# Designing a minibinder against a Panagrolaimus davidi metallopeptidase

The target is a peptidase metallopeptidase domain-containing protein from Panagrolaimus davidi.

Target sequence: MAEPRCGASDIQEIVDLNYIPWTNENISYAIEKTFSLNMPISEVRQVIRESLDLWSKYIPRNFIEIDNFDAADIKISSQNNFDKNEVANANSKGTLVFDKKLKWKRYKIGETEIPDTLDILAVTVHEIGHILGLKHLSTQETNMKPNFYHFFDLNNVYIQPFIFAADIQSIQSIYGEKKN

Starting binder sequence: MELPEGFKAFSVFENKKTGILYISALYKDEDGNLIDIRLAYSLKTKKIVYRKAGDVPEEVIEDAIESAKEIQEQ

A model of the two together, with the target as the first chain:
């Protein structure tokens, strides 16, 4: 059985070294009103906020939820049936889509991994990386692995996502450092 | 907080229940090589529980651990 993966392409593209996906300090996001996963929308909203906060700690960008989906910079939705083993997909034009048929779970620190569940926080952190302009990596400790980082320790106990140093360097190379 | 010499990026997470610091760092050696450092350090036993750091001097590992402790004390 193939491991879950992000739907974004692994193909390396020519990068415009002067291209910054998000030039405004404040970046809006909205969750589609028909958004539906196997968990309460209030939990999804918390996961989105937490994931954005992790990234915003390192760059001079703020994320602000708004009600008007069509006006939002980042548009978050869910849909049925991705390709084969793909579970989510995002791009630097601001779309983030989850596969609504899968068993999503918001793990808490200390919980033991449950088979056939997907760590929604780890996936969301990864997908926000794509929105911010990051590509897949598979040769370093990184949030941007195509199959997602596995945030459980050697005893199979959850330790919660954080932003890896390689990803901090990558995101800051695009946006600069956060001003204190 | 200023990073120790050679460190280009640094991230730490503490599991308060277990007392383990999870450390992610990028270190640039004198030859310009970027080395990806991952450590898990127990505050309770004062030992490294997990180490993936390539071939860096022990002083670099010690600097990473001390920096992680300082960050968590804030």
């Amino acid at each position: 059985m193939a491991e879950p993966r992000c739907g974004a392409s692994d193909i390396q593209e020519i990068v415009d070294l002067n291209y910054i996906p998000w030039t405004n300090e404040n970046i809006s996001y909205a969750i589609e009103k028909t958004f539906s996963l196997n968990m309460p929308i209030s939990e999804v909203r918390q996961v989105i906020r937490e994931s954005l906060d992790l990234w915003s700690k390192y760059i001079p960008r703020n994320f602000i939820e708004i009600d008007n989906f069509d006006a939002a910079d980042i548009k978050i939705s869910s849909q049925n049936n991705f390709d084969k083993n793909e579970v989510a997909n995002a791009n630097s034009k601001g779309t983030l889509v989850f596969d609504k048929k899968l068993k999503w779970k918001r793990y808490k620190i200390g919980e033991t991994e449950i088979p056939d569940t997907l760590d929604i926080l780890a996936v969301t952190v990864h997908e926000i990386g794509h929105i911010l302009g990051l590509k897949h990596l598979s040769t370093q400790e990184t949030n941007m692995k195509p199959n997602f980082y596995h945030f459980f320790d050697l005893n199979n106990v959850y330790i919660q996502p954080f932003i890896f140093a390689a990803d901090i360097q990558s995101i800051q190379s695009i946006y600069g450092e956060k001003k204190n | 907080m200023e990073l120790p010499e050679g460190f280009k990026a640094f991230s730490v997470f503490e599991n308060k229940k277990t007392g383990i610091l999870y450390i992610s760092a990028l270190y640039k050696d004198e030859d310009g090589n970027l080395i990806d450092i991952r450590l898990a350090y127990s505050l309770k036993t004062k030992k490294i529980v997990y180490r993936k750091a390539g071939d860096v001097p022990e002083e670099v590992i010690e600097d990473a651990i001390e920096s992680a402790k300082e960050i968590q004390e804030q």

The structures and binding effects described here, however plausible, are computed predictions rather than measurements.

## The first strand and positions away from the target

Q: The starting binder is the initial template, the design to beat. Phe13, on its first strand, rests against target Ile109, Gln160 and Phe162. Predict the effect of Phe13Tyr on complex formation.

A: Complex formation is predicted to be strongly disfavoured, and no reliable binding pose emerges. The added hydroxyl may be awkward to accommodate in these largely nonpolar surroundings. The template stands.

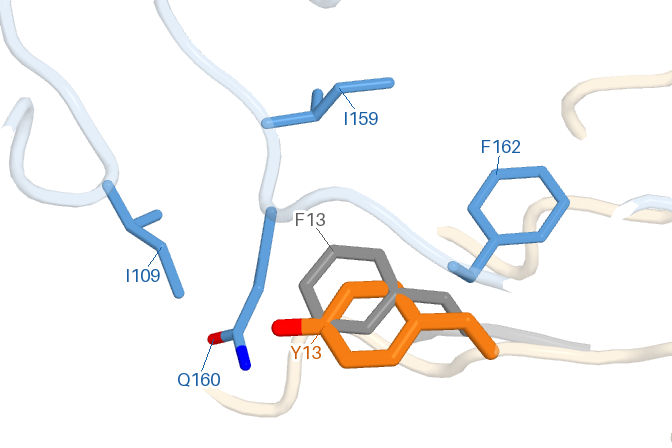
Phe13Tyr beside target Ile109, Ile159, Gln160 and Phe162, with the old side chain gray, the new one orange and target residues blue. In every panel, a dashed line is a polar contact in that particular model; only those that persist from model to model count as bonds in the text.

Q: Binder Pro4, in a loop, and Val49, on the fourth strand, make no lasting contact with the target. Does Pro4Arg with Val49Ile favour or disfavour binding?

A: The pair is predicted to favour it, and this design becomes the template. Neither new residue settles against the target, so contacts do not explain the gain.

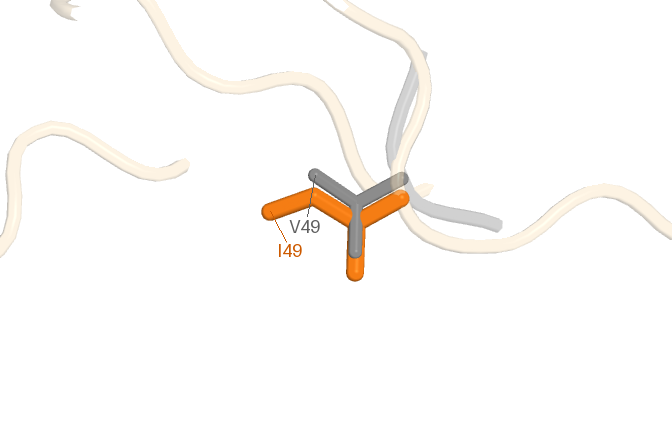
Val49Ile, with no target residue near enough to draw.

Q: Binder Ser11, on the first strand, hydrogen-bonds to the backbone of target Ile163. Is Ser11Val predicted to strengthen or weaken binding?

A: It is predicted to weaken binding greatly, leaving no dependable pose, and is discarded. Valine has no hydroxyl, and its branched side chain probably crowds the target's backbone.

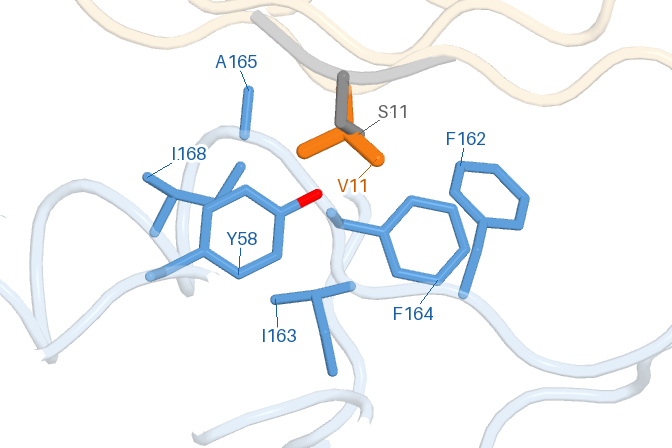
Ser11Val laid onto the template's pose, near target Tyr58, Phe162, Ile163 and Ile168.

Q: Binder Ala40, on the third strand, has no steady contact with the target. Is Ala40Val cause for concern?

A: No, it is expected to enhance binding and joins the template. Val40 also stays clear of the target. Valine suits β-strands and may steady the binder's sheet, though the contacts offer no explanation.

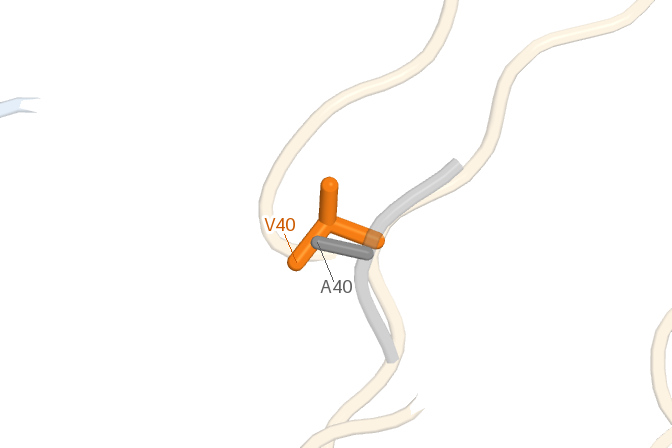
Ala40Val, with no target residue within drawing range.

## The second and third strands

Q: Binder Tyr22, on the second strand, packs against target Ile159 and Phe162. Binder Arg38, on the third, lies against target Glu141 and Phe164, forming a salt bridge with Glu141 and a hydrogen bond with Tyr149. Will Tyr22Ile with Arg38Tyr engage the target more strongly?

A: No, much less strongly in the prediction, so neither edit is kept. Ile22 and Tyr38 retain the same partners, but the salt bridge disappears and binder Ala9 leaves target Ile168. Isoleucine may offer too little surface, or tyrosine may shift the fit; the pair cannot be separated.

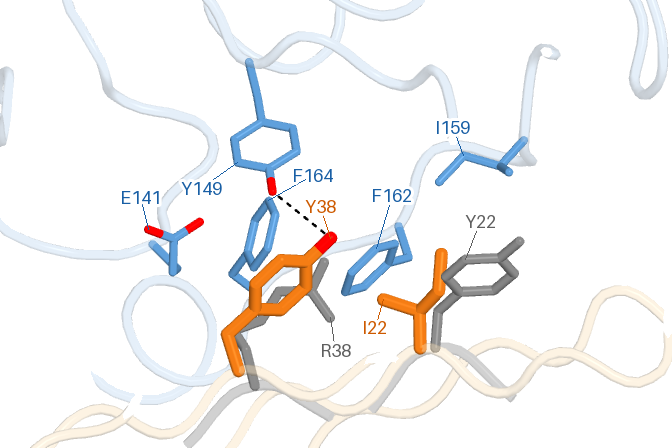
Tyr22Ile and Arg38Tyr with target Glu141, Tyr149, Ile159, Phe162 and Phe164.

Q: On the binder's second strand, Ala25 grazes target Ala165, while Leu26 meets the helix bearing target Ala165, Ala166 and Gln169. Does Ala25Glu with Leu26Phe strengthen binding?

A: No, predicted binding is far weaker, with no convincing pose, and the template stays. A ring may be too bulky against that helix, or glutamate may be poorly tolerated at 25.

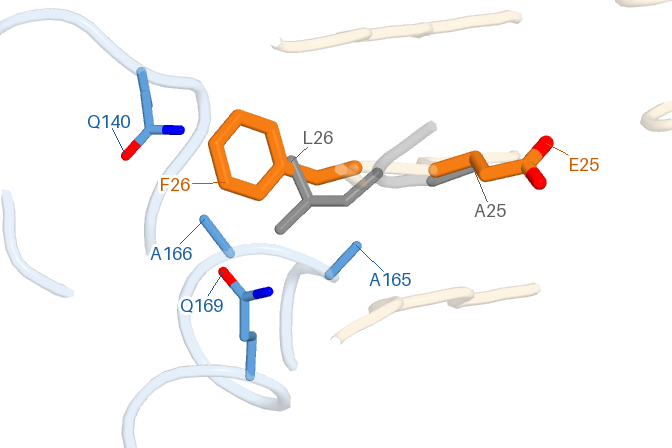
Ala25Glu and Leu26Phe laid onto the template's pose, near target Gln140, Ala165, Ala166 and Gln169.

Q: Binder Tyr22 still covers target Ile159 and Phe162, and binder Arg38 meets target Glu141, Tyr149 and Phe164. Predict how Tyr22Trp with Arg38Leu affects complex formation.

A: Complex formation is predicted to be favoured, and both edits enter the template. Trp22 keeps tyrosine's partners and also reaches target Asp153. Leu38 touches only target Glu141, so arginine's salt bridge and hydrogen bond appear dispensable here. The broader ring plausibly covers the hydrophobic patch better, although neither edit can be credited alone.

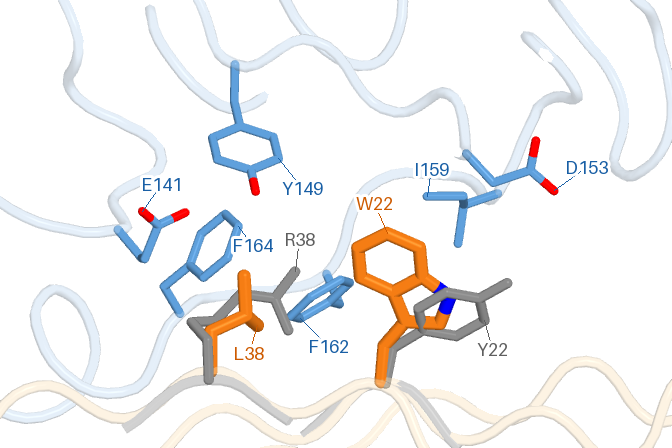
Tyr22Trp and Arg38Leu with target Glu141, Tyr149, Asp153, Ile159, Phe162 and Phe164.

## Around the target's Phe162 loop

Q: Binder Ser11 bonds to the backbone of target Ile163, and binder Phe13 now contacts target Ile109, Ile159, Gln160 and Phe162. Comment on whether Ser11Met with Phe13His favours binding.

A: It is predicted to disfavour binding heavily and is set aside. Both new residues touch only target Phe162, the hydrogen bond is gone, and binder Ala9 loses target Ile168. Methionine may prop the surfaces apart, while polar histidine may suit the patch poorly.

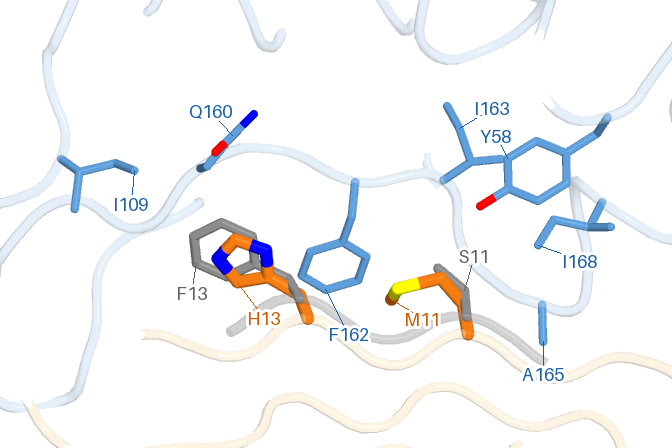
Ser11Met and Phe13His near target Ile109, Gln160, Phe162, Ile163 and Ile168.

Q: Binder Trp22 spans target Asp153, Ile159 and Phe162. Is Trp22Pro predicted to strengthen or weaken binding?

A: It is predicted to weaken it severely, so tryptophan stays. Pro22 reaches only target Phe162. Binder Phe13 loses target Ile109 and Ile159, and binder Ala9 loses target Ile168, although binder Leu38 and Lys52 gain packing against target Phe164 and Glu141, respectively. Proline removes the aromatic surface and, lacking a backbone NH, probably distorts the strand.

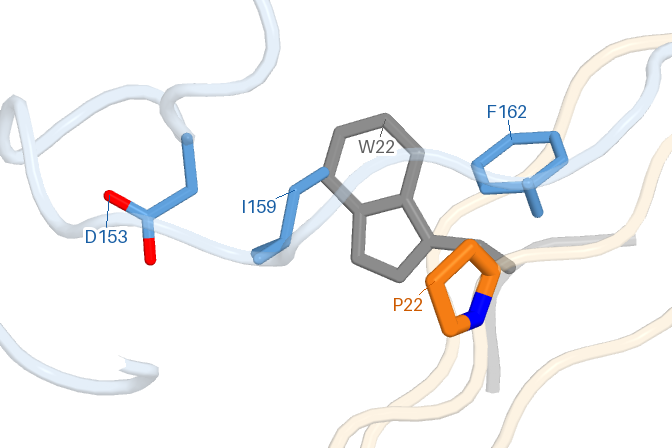
Trp22Pro beside target Asp153, Ile159 and Phe162.

Q: Binder Ser11 holds the backbone of target Ile163, and binder Trp22 lies on target Asp153, Ile159 and Phe162. Should we worry about Ser11Glu with Trp22Leu?

A: Yes, binding is predicted to worsen sharply, with no trustworthy pose, and both edits are dropped. Glutamate likely forces bulk and charge into a tight space, while leucine offers less surface than tryptophan.

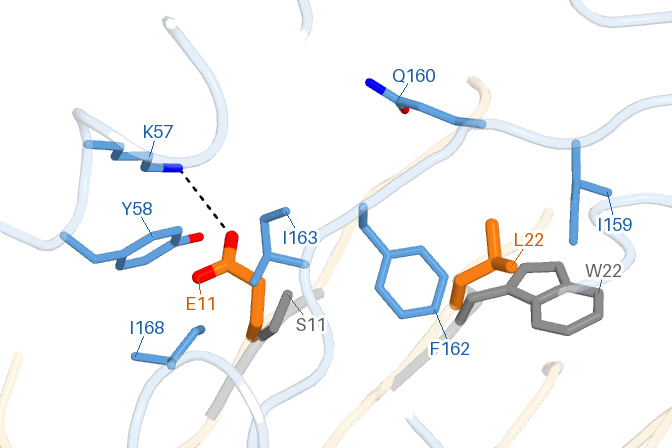
Ser11Glu and Trp22Leu near target Lys57, Tyr58, Ile159, Phe162 and Ile163.

## The margins of the interface

Q: Binder Phe10, on the first strand, only brushes target Ala165 and Ile168. Will Phe10Trp let the binder engage more strongly?

A: No, it is predicted to engage less strongly, and the template is unchanged. Trp10 brushes the same residues just as lightly, so the contacts leave the loss unexplained.

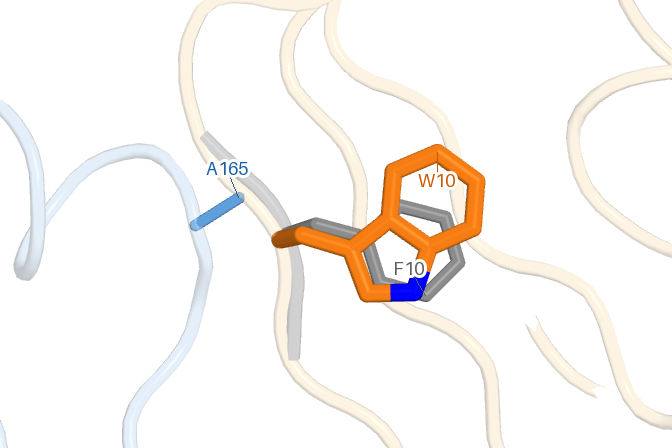
Phe10Trp near target Ala165.

Q: Binder Leu3, in a loop, makes no steady target contact. Binder Asp36, on the third strand, packs against target Glu141 and hydrogen-bonds to its backbone. Does Leu3Phe with Asp36His strengthen binding?

A: No, predicted binding gets weaker, and neither edit is retained. Phe3 remains away from the target, while His36 gives up target Glu141 for Thr139. Binder Lys52 gains packing against target Glu141. Aspartate is well suited to accepting a backbone hydrogen bond, and losing that bond is a likely cost, though Leu3Phe may contribute.

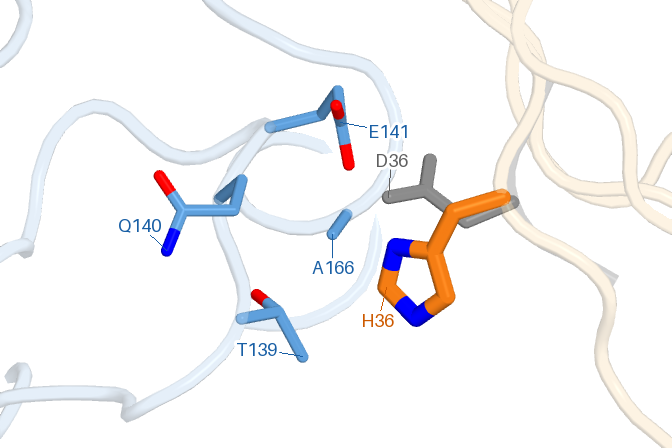
Asp36His beside target Thr139, Gln140, Glu141 and Ala166.

## The first and second strands

Q: Binder Ser24, on the second strand, sits against target Phe164 and hydrogen-bonds to the backbone of target Ala165. Predict the effect of Ser24Ala on complex formation.

A: Complex formation is predicted to be strongly disfavoured, and no pose is well supported. Serine stays. The edit removes only a hydroxyl, which suggests that its hydrogen bond, near the start of the target's helix, anchors the binder.

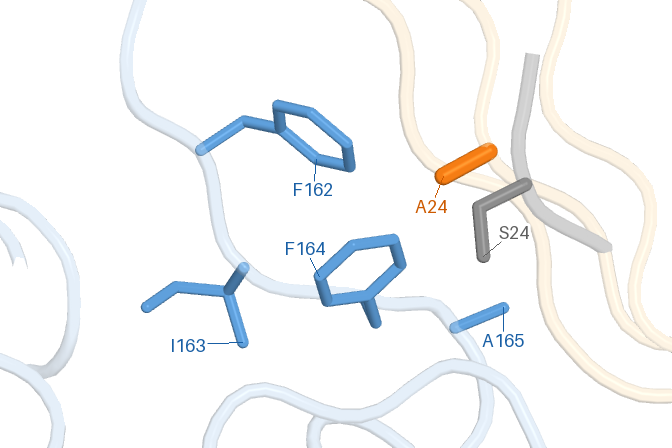
Ser24Ala with target Phe162, Ile163, Phe164 and Ala165.

Q: Binder Trp22 contacts target Asp153, Ile159 and Phe162, while binder Ala25 skims target Ala165. Does Trp22Phe with Ala25Phe favour or disfavour binding?

A: The prediction strongly disfavours it, and the template holds. Phe22 keeps target Ile159 and Phe162 but misses Asp153, and binder Phe13 loses target Ile109. Phe25 still only skims target Ala165. The smaller ring at 22 may cover too little, or the bulk at 25 may disturb the binder's fold.

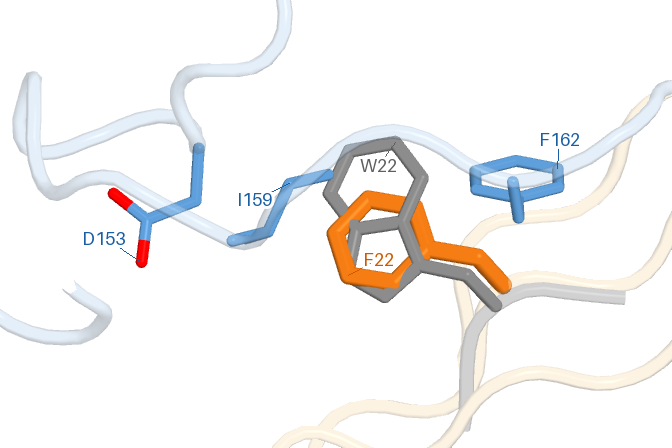
Trp22Phe beside target Asp153, Ile159 and Phe162.

Q: On the binder's first strand, Ser11 bonds to the backbone of target Ile163, and Asn15 lightly touches target Ile109. Is Ser11Ile with Asn15Leu predicted to strengthen or weaken binding?

A: It is predicted to weaken it greatly, without a credible pose, and is not carried forward. As with valine, crowding at 11 is a plausible cause. The part played by Leu15 is unknown.

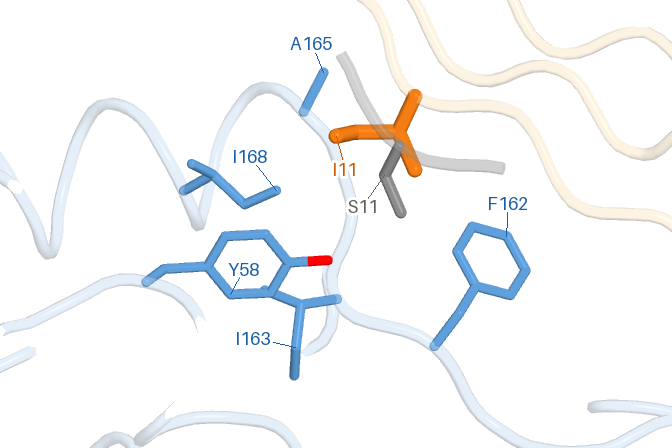
Ser11Ile near target Tyr58, Phe162, Ile163, Ala165 and Ile168.

Q: Binder Ser11 bonds to target Ile163, and binder Phe13 packs against target Ile109, Ile159, Gln160 and Phe162. Is there reason to worry about Ser11Gly with Phe13Val?

A: No, predicted binding stays about the same, and the template remains. Gly11 loses the hydrogen bond and just grazes target Phe162, Ile163, Ala165 and Ile168. Val13 keeps target Gln160 and Phe162. Smallness at 11 thus seems to matter more than the bond, and a ring at 13 is not essential, at least alongside glycine.

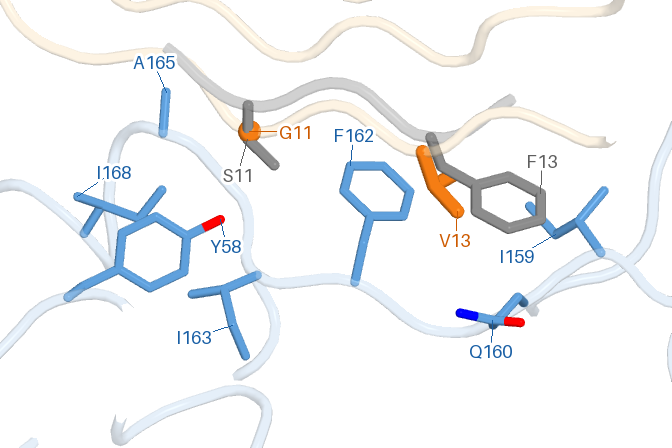
Ser11Gly and Phe13Val near target Ile159, Gln160, Phe162, Ile163 and Ile168.

Q: Binder Phe13 and Trp22 share target Ile159 and Phe162; the former also meets target Ile109 and Gln160, the latter target Asp153. Will Phe13Tyr with Trp22Tyr engage the target more strongly?

A: No, the model has it engaging less strongly, so it is not adopted. On this template Tyr13 does find a pose, hydrogen-bonding to the backbone of target Ile159, but it loses target Ile109. Tyr22 misses target Asp153. The new bond apparently fails to repay the lost packing.

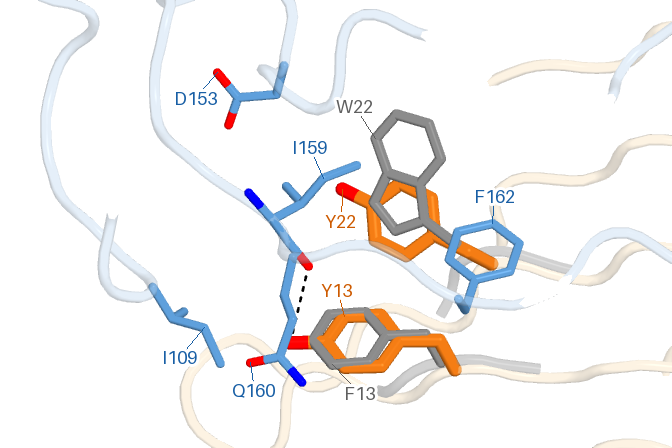
Phe13Tyr and Trp22Tyr with target Ile109, Asp153, Ile159, Gln160 and Phe162.

Q: Binder Ala25 grazes target Ala165, and binder Leu26 now rests on target Gln169. Does Ala25Phe with Leu26Gln strengthen binding?

A: No, predicted binding is much weaker, no reliable pose is found, and both edits are discarded. Glutamine may pack poorly against the helix, but every design that enlarges Ala25 fares badly, so either edit could be responsible.

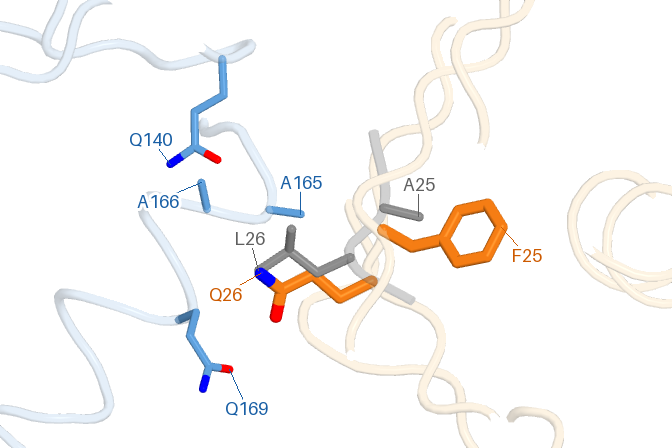
Ala25Phe and Leu26Gln near target Gln140, Ala165, Ala166 and Gln169.

## What the target wants from a binder

The best design carries Pro4Arg, Tyr22Trp, Arg38Leu, Ala40Val and Val49Ile. It has a confidently modelled interface and is predicted to bind far better than the starting binder.

Final binder sequence: MELREGFKAFSVFENKKTGILWISALYKDEDGNLIDILLVYSLKTKKIIYRKAGDVPEEVIEDAIESAKEIQEQ

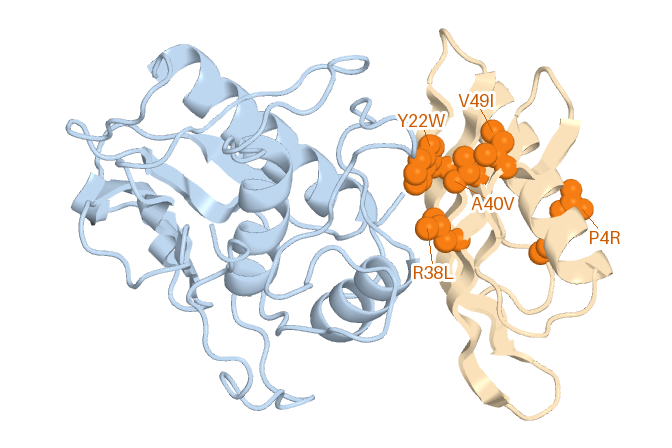
The whole final complex, with the target pale blue, the binder pale orange and side chains that differ from the start as orange spheres.

The predictions favour nonpolar cover over target Ile159 and Phe162, supplied by a broad ring at binder position 22, ideally tryptophan, and by Phe13. They favour small residues where the sheet approaches the target's backbone: serine at 24, with its hydroxyl, and serine at 11, where glycine is tolerated together with Val13.

Binder Ala9 and Leu26 rest against the target's helix, while binder Asp36, Leu38 and Lys52 surround target Glu141. Asp36 seems worth keeping for its backbone hydrogen bond, and Lys52 supplies a salt bridge, but position 38 needs no charge when paired with Trp22. Away from the interface, the predictions also favour Val40, and Arg4 together with Ile49.

The predictions argue against anything larger than serine at 11, removal of the hydroxyl at 24, tryptophan at 10 and proline at 22. Less certainly, since most of the evidence comes from paired edits, they argue against polar rings at 13, smaller residues at 22, bulk at 25 and replacing Leu26.